A phenylalanine near the C-terminus of the target, an XRE family transcriptional regulator, marked one end of this binding site. From that aromatic ring the site ran across a loop to an N-terminal helix and a neighbouring patch of mixed charge. Every binding effect below was a prediction, obtained by evaluating interfaces that were themselves computed.

Target sequence: MEKEFINGYRRMGIDIEPLEDGTVKVTQARLINGYILNQKQLIERGKELYPDAKIIPVAYSLNVDDITIEWIESKMQEFGIKRNDLIKQLAIDRSSLSLIMSGKRELSKPMRATFFYYFLTYELNRDFREHLDSL

Starting minibinder: QTERERERREGLQLLEREEQEIQQLARNGKISQQQALNLIAQLFRARRLFLEDEEWTVIDVLLYIRQVRDQIQ

Structure prediction before any mutation:
Amino acid sequence: MEKEFINGYRRMGIDIEPLEDGTVKVTQARLINGYILNQKQLIERGKELYPDAKIIPVAYSLNVDDITIEWIESKMQEFGIKRNDLIKQLAIDRSSLSLIMSGKRELSKPMRATFFYYFLTYELNRDFREHLDSL
Amino acid sequence: QTERERERREGLQLLEREEQEIQQLARNGKISQQQALNLIAQLFRARRLFLEDEEWTVIDVLLYIRQVRDQIQ
């Protein structure tokens, strides 16, 4: 029971980790459905399994190093997104995008986050559109 | 084999039931139509994950539904 829920939470992007001093750290490590849990919700999940423990909630933090030019190109290909779509939908300057995608300008951390959330939003909307089209 | 089919059917039934409940909340004015559509989109993503990832079980579906329900408070 406890093992099954810990593994299930991990697949939901939530790591529940008991520490040596008896505290339990609850981290949202991944966004699987785009919902960022607040600290109360993270504490609640820890208390469900460890009701007497001190719970340390750790809110979601994006690992921007994972968002590379190769990752962006892969997502564009997967979704059929063109550079002109990025220019319009991210309000990004055409020359800036060209320098970024060629590697001549480094992706800033905020820009990496912008691409991450853009593709996540796009994927969620695509899944929903496919549902509506099947009606 | 039969057990996998039963678990898959059960997980899909849970997702379908939750979609119907979200639609009912929107019809009753408890949530907006836009919120209902957003939550249903997340359920459709869960359906895709459940069918495509052989490690997913009914427990994963239940935990995902809980995360969707957290957005309704």

The binder's second helix lay against target F128 and the nearby acids E123 and D127. Its third helix covered target G8, Y9, R11 and M12, then continued past target N33 to target R45. Each step mutated the parent sequence, meaning the best design up to that point.

Step 1, W56I/Q67W, reduced predicted binding. Binder W56 had rested on target M12 from a loop, while Q67 in the third helix had hydrogen-bonded to target N33. The mutant could not be placed reliably, so its contacts were unknown. A bulky indole may have fitted poorly in place of the amide, but shrinking residue 56 could also have mattered.

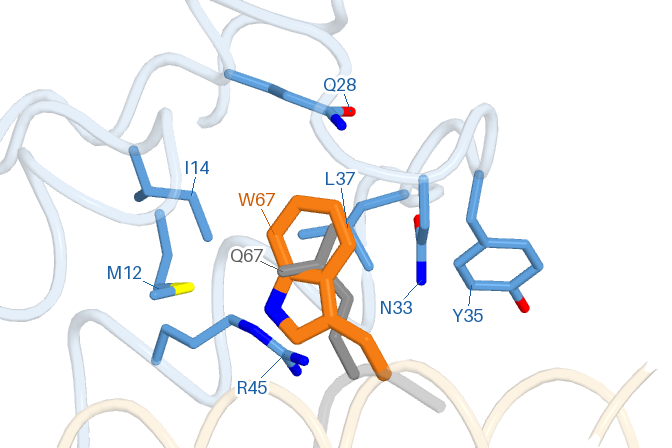
Q67W beside target M12, N33, Y35 and L37, with the old side chain in gray, the new one in orange and target residues in blue. Each close-up shows one of several predicted models, with close polar atoms joined by dashes; some don't hold up in repeat predictions, and the text doesn't count them.

With L37F/L63V in step 2, predicted binding was greatly reduced, and no dependable bound arrangement emerged. Binder L37 had touched target F128, and binder L63 had sat among target F5, G8, Y9 and M12. Valine is shorter and less comfortable in a helix, so it plausibly underfilled that surface, although the added ring at 37 could have contributed.

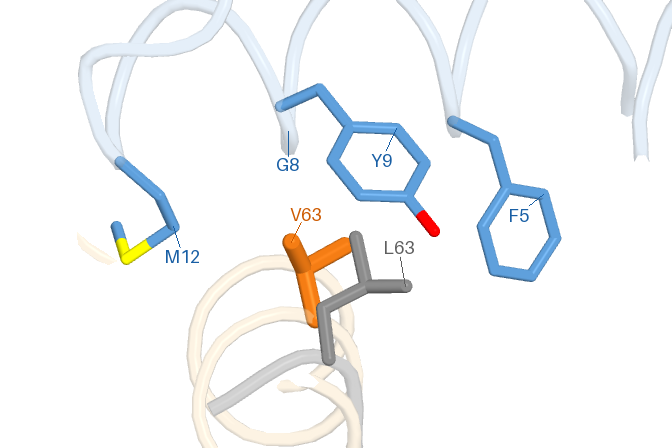
L63V among target F5, G8, Y9 and M12.

Step 3 introduced R66E/D70E and left predicted binding essentially unchanged, so the parent sequence stayed. Binder residue 66 gave up a hydrogen bond to target Y9 and a salt bridge to target E48, now facing that acid with a like charge. Binder E70 kept the bridge to target R45 and reached target Q41, though near target E44. The longer acid may have offset a cost at 66.

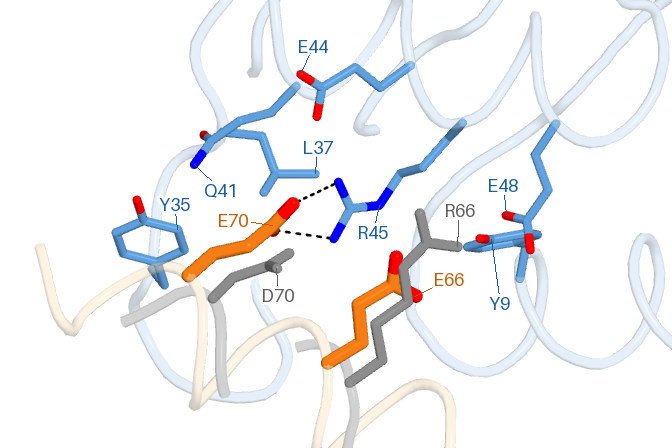
R66E and D70E near target Y9, Q41, E44, R45 and E48.

L37I/R48M, in step 4, made no appreciable difference to predicted binding and was not kept. Binder I37 still lay on target F128. Binder M48 lost the arginine's salt bridge to target D127 but also escaped the like charge of target R126, perhaps an even trade. Elsewhere, binder E55 paired with target R11.

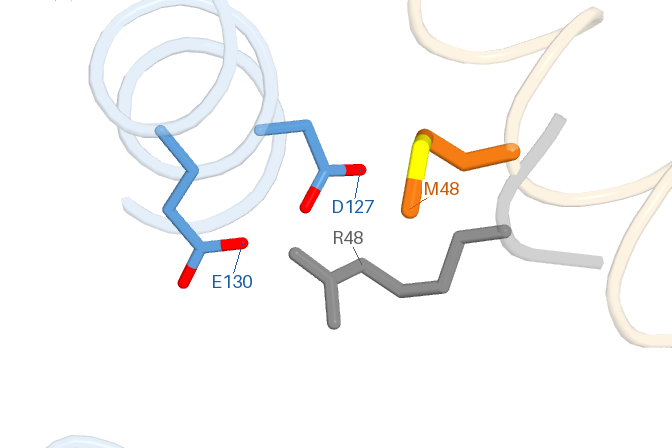
R48M beside target D127 and E130.

In step 5, L63F/R66E reduced predicted binding and left the binder's placement uncertain. Since R66E had been tolerated alongside D70E, suspicion fell on the phenylalanine, which may have been too bulky for the space by target G8 and Y9. However, an uncompensated clash of charge between binder E66 and target E48 was also possible.

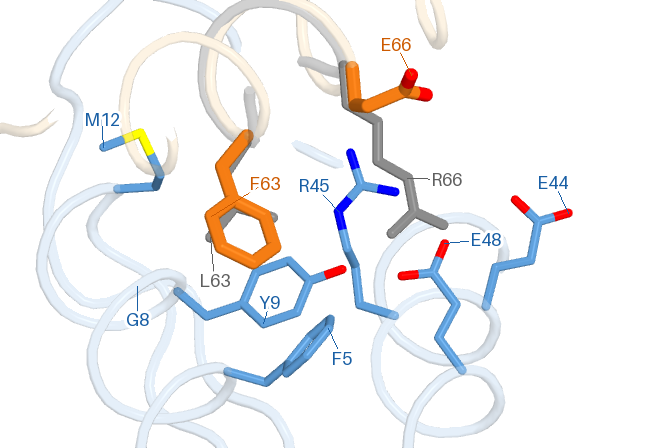
L63F and R66E with target F5, G8, Y9, M12, R45 and E48.

After A41E/D70I in step 6, predicted binding was reduced, with no trustworthy complex to inspect. The small binder A41 had fitted against target F128, and binder D70 had paired with target R45. Putting a carboxylate against an aromatic ring and taking one away from an arginine were both plausible costs.

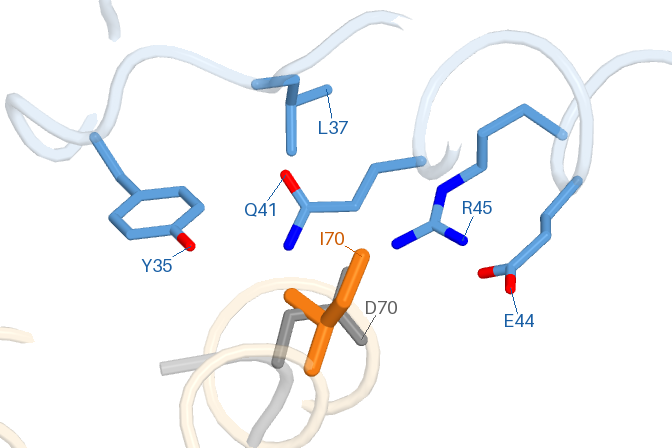
D70I near target Q41, E44 and R45.

Step 7, D60V/D70E, greatly improved predicted binding and became the parent sequence. Binder D60 had formed a salt bridge with target R11, whereas V60 nestled against target G8 and R11. Glycine leaves a helix surface open, which a compact nonpolar group can cover. Target R11 found new charge partners in binder loop residues D53 and E55, although binder W56 slipped off target M12.

Binder E70 preserved the bridge to target R45 despite lying near target E44. Because D70E had brought no net gain in step 3, valine seemed the likelier contributor, but neither mutation was tested alone.

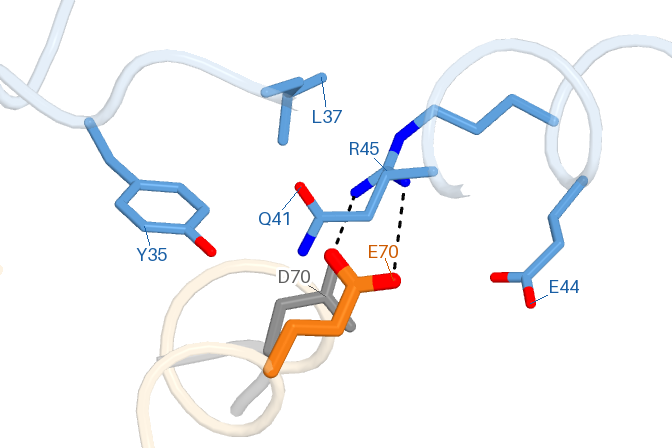
D70E alongside target Q41, E44, R45 and E48.

E55V/Q67I followed in step 8, and predicted binding was sharply reduced. Binder E55 had paired with target R11, while binder Q67 had hydrogen-bonded to target N33 amid target M12, Y35 and L37. The mutant's geometry was unresolved, but neither hydrocarbon side chain could have supplied those polar interactions.

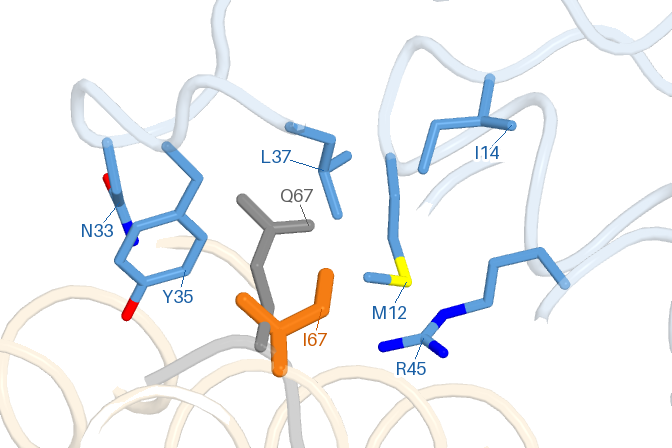
Q67I among target M12, N33, Y35 and L37.

Step 9 combined F44Y/Y64R, which strongly reduced predicted binding and gave no credible docking. Binder F44 had leaned on target F128 and H131, and binder Y64 on target M12, I32 and N33. Replacing a ring with a charge on the latter, largely nonpolar surface looked more disruptive than adding a hydroxyl at 44, though the effects could not be separated.

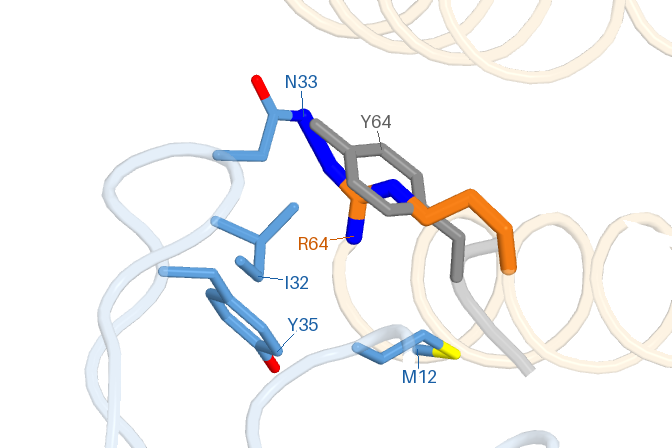
Y64R next to target M12, I32, N33 and Y35.

For D53Q/Q67T in step 10, the result was reduced predicted binding. Binder T67 still hydrogen-bonded to target N33 but lacked glutamine's packing against target M12, Y35 and L37. Binder Q53 no longer held target R11, and the bridge from binder E55 vanished too. Keeping the hydrogen bond was apparently not enough when reach and charge pairing were lost.

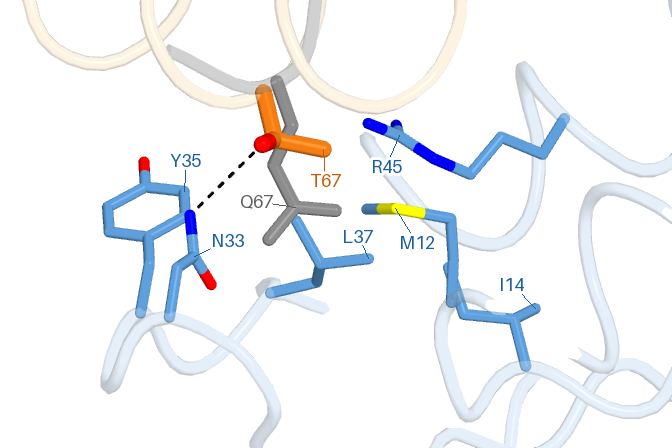
Q67T with target M12, N33, Y35 and L37.

V60S/E70D reduced predicted binding in step 11. Binder S60 only grazed target G8, R11 and M12, and binder D53 lost its bridge to R11. The shorter binder D70 still paired with target R45. That pattern suggested a value for nonpolar packing at 60, without excluding an effect of length at 70.

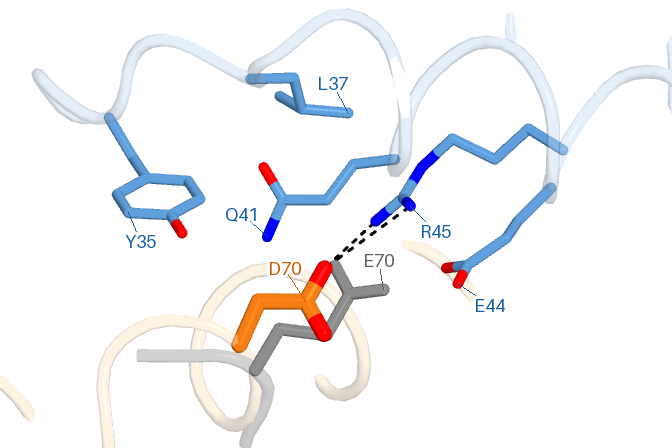
E70D near target Q41, E44 and R45.

In step 12, R66N/E70R left predicted binding greatly reduced. Binder N66 no longer reached target Y9 or E48. Binder R70 picked up target E48 but pressed its positive charge against target R45, and binder Q67 lost its hydrogen bond to target N33. Given that losing R66 had been tolerated in step 3, charge reversal at 70 was the stronger suspect.

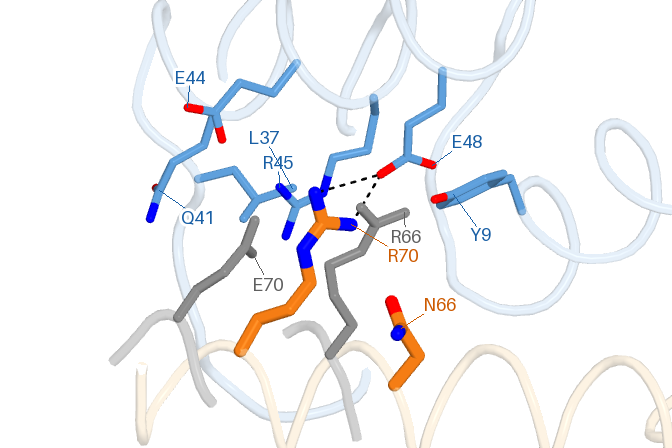
R66N and E70R beside target Y9, E44, R45 and E48.

Step 13 made F44L/E55R, with predicted binding about unchanged and the parent sequence retained. Binder L44 still met target F128 and H131, suggesting that a ring was not essential there. Binder R55 lay against the like-charged target R11, and the loop's salt bridges to that residue disappeared. The contacts did not explain why this was tolerated.

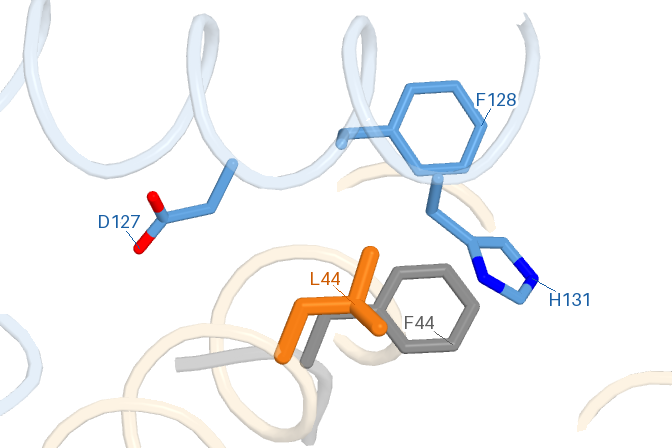
F44L against target D127, F128 and H131.

With W56A/Q71F in step 14, predicted binding was reduced. Binder F71 rested on target Y35, as glutamine had. Binder W56 had only brushed target R11 and I32, and alanine still brushed R11. The cost may have been indirect, since binder Y64 lost its packing on target I32, binder Q42 on target N33, and binder E55 on target R11, despite gains elsewhere.

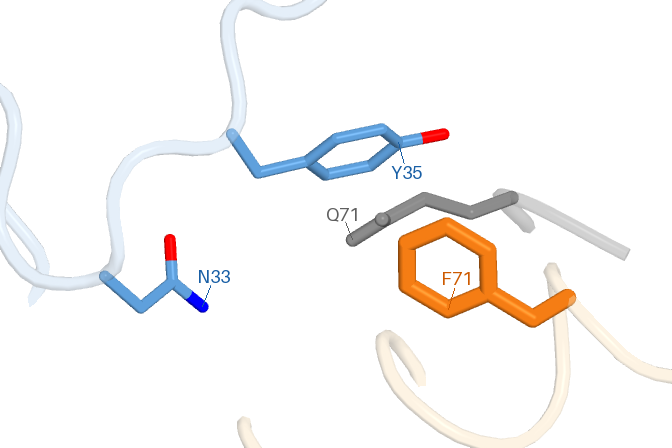
Q71F beside target N33 and Y35.

Step 15, L37Q/R45H, improved predicted binding and was carried forward. Binder Q37 made only glancing contact with target F128. Binder H45 stayed against target E123 and L124 but surrendered the arginine's salt bridges to target E123 and D127 and its hydrogen bond to the target I32 backbone. Meanwhile, binder W56 returned to target M12. A more compact residue at 45 may have let the binder settle differently, but the contacts, mostly losses, offered no clear explanation.

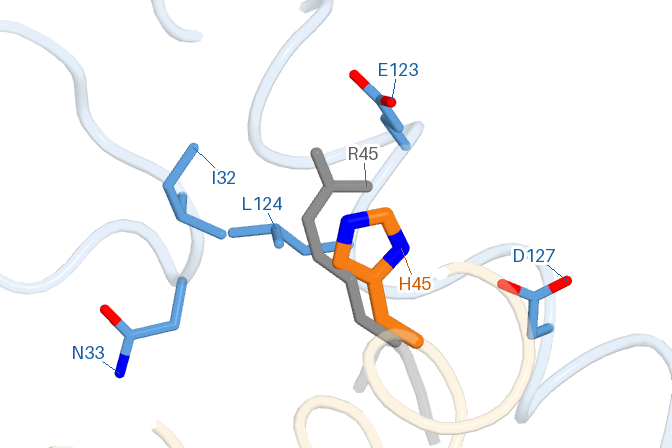
R45H among target I32, E123, L124 and D127.

D53V/E55D, in step 16, left predicted binding roughly unchanged and was not adopted. Binder V53 let go of target R11, while binder D55 maintained both packing and a salt bridge there. Binder H45 also gained a hydrogen bond to target D127. The acid at 53 appeared dispensable in this setting.

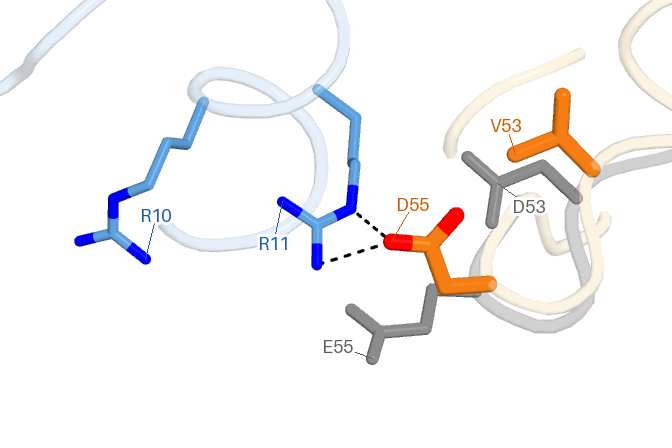
D53V and E55D near target R10 and R11.

The best design was therefore the one from step 15, carrying L37Q/R45H/D60V/D70E. Its predicted binding was greatly improved over the start, and its interface was modelled with confidence.

Final sequence: QTERERERREGLQLLEREEQEIQQLARNGKISQQQAQNLIAQLFHARRLFLEDEEWTVIVVLLYIRQVREQIQ

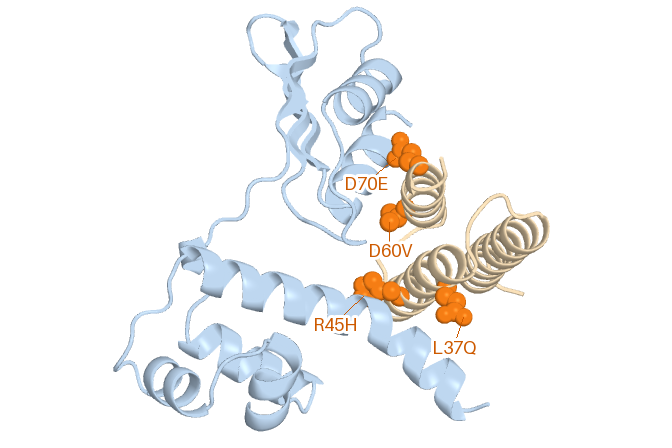
The whole final complex, with the target in pale blue, the binder in pale orange and side chains that differ from the start as orange spheres.

Overall, the predictions favored a third helix that laid moderately sized nonpolar residues, binder V60 and L63, over target G8 and M12, with binder Y64 against target M12 and I32. They favored glutamine at binder 67, combining packing with a hydrogen bond to target N33, and an acid at binder 70 facing target R45. On the second helix, the best design covered target F128 with binder I40, A41 and F44, where leucine was tolerated at 44, and paired histidine at 45 with glutamine at 37. Salt bridges from binder 45, 48, 53, 55 and 66 could each be lost in some setting without a net predicted penalty.

Because mutations came in pairs, the things to avoid remained inferences. On the binder, the predictions leaned against a charge at 41 or 64, serine at 60, valine or phenylalanine at 63, replacing Q67, and a nonpolar or positive residue at 70. Both variants that shrank binder W56 also had reduced predicted binding, so keeping that tryptophan was the safer choice.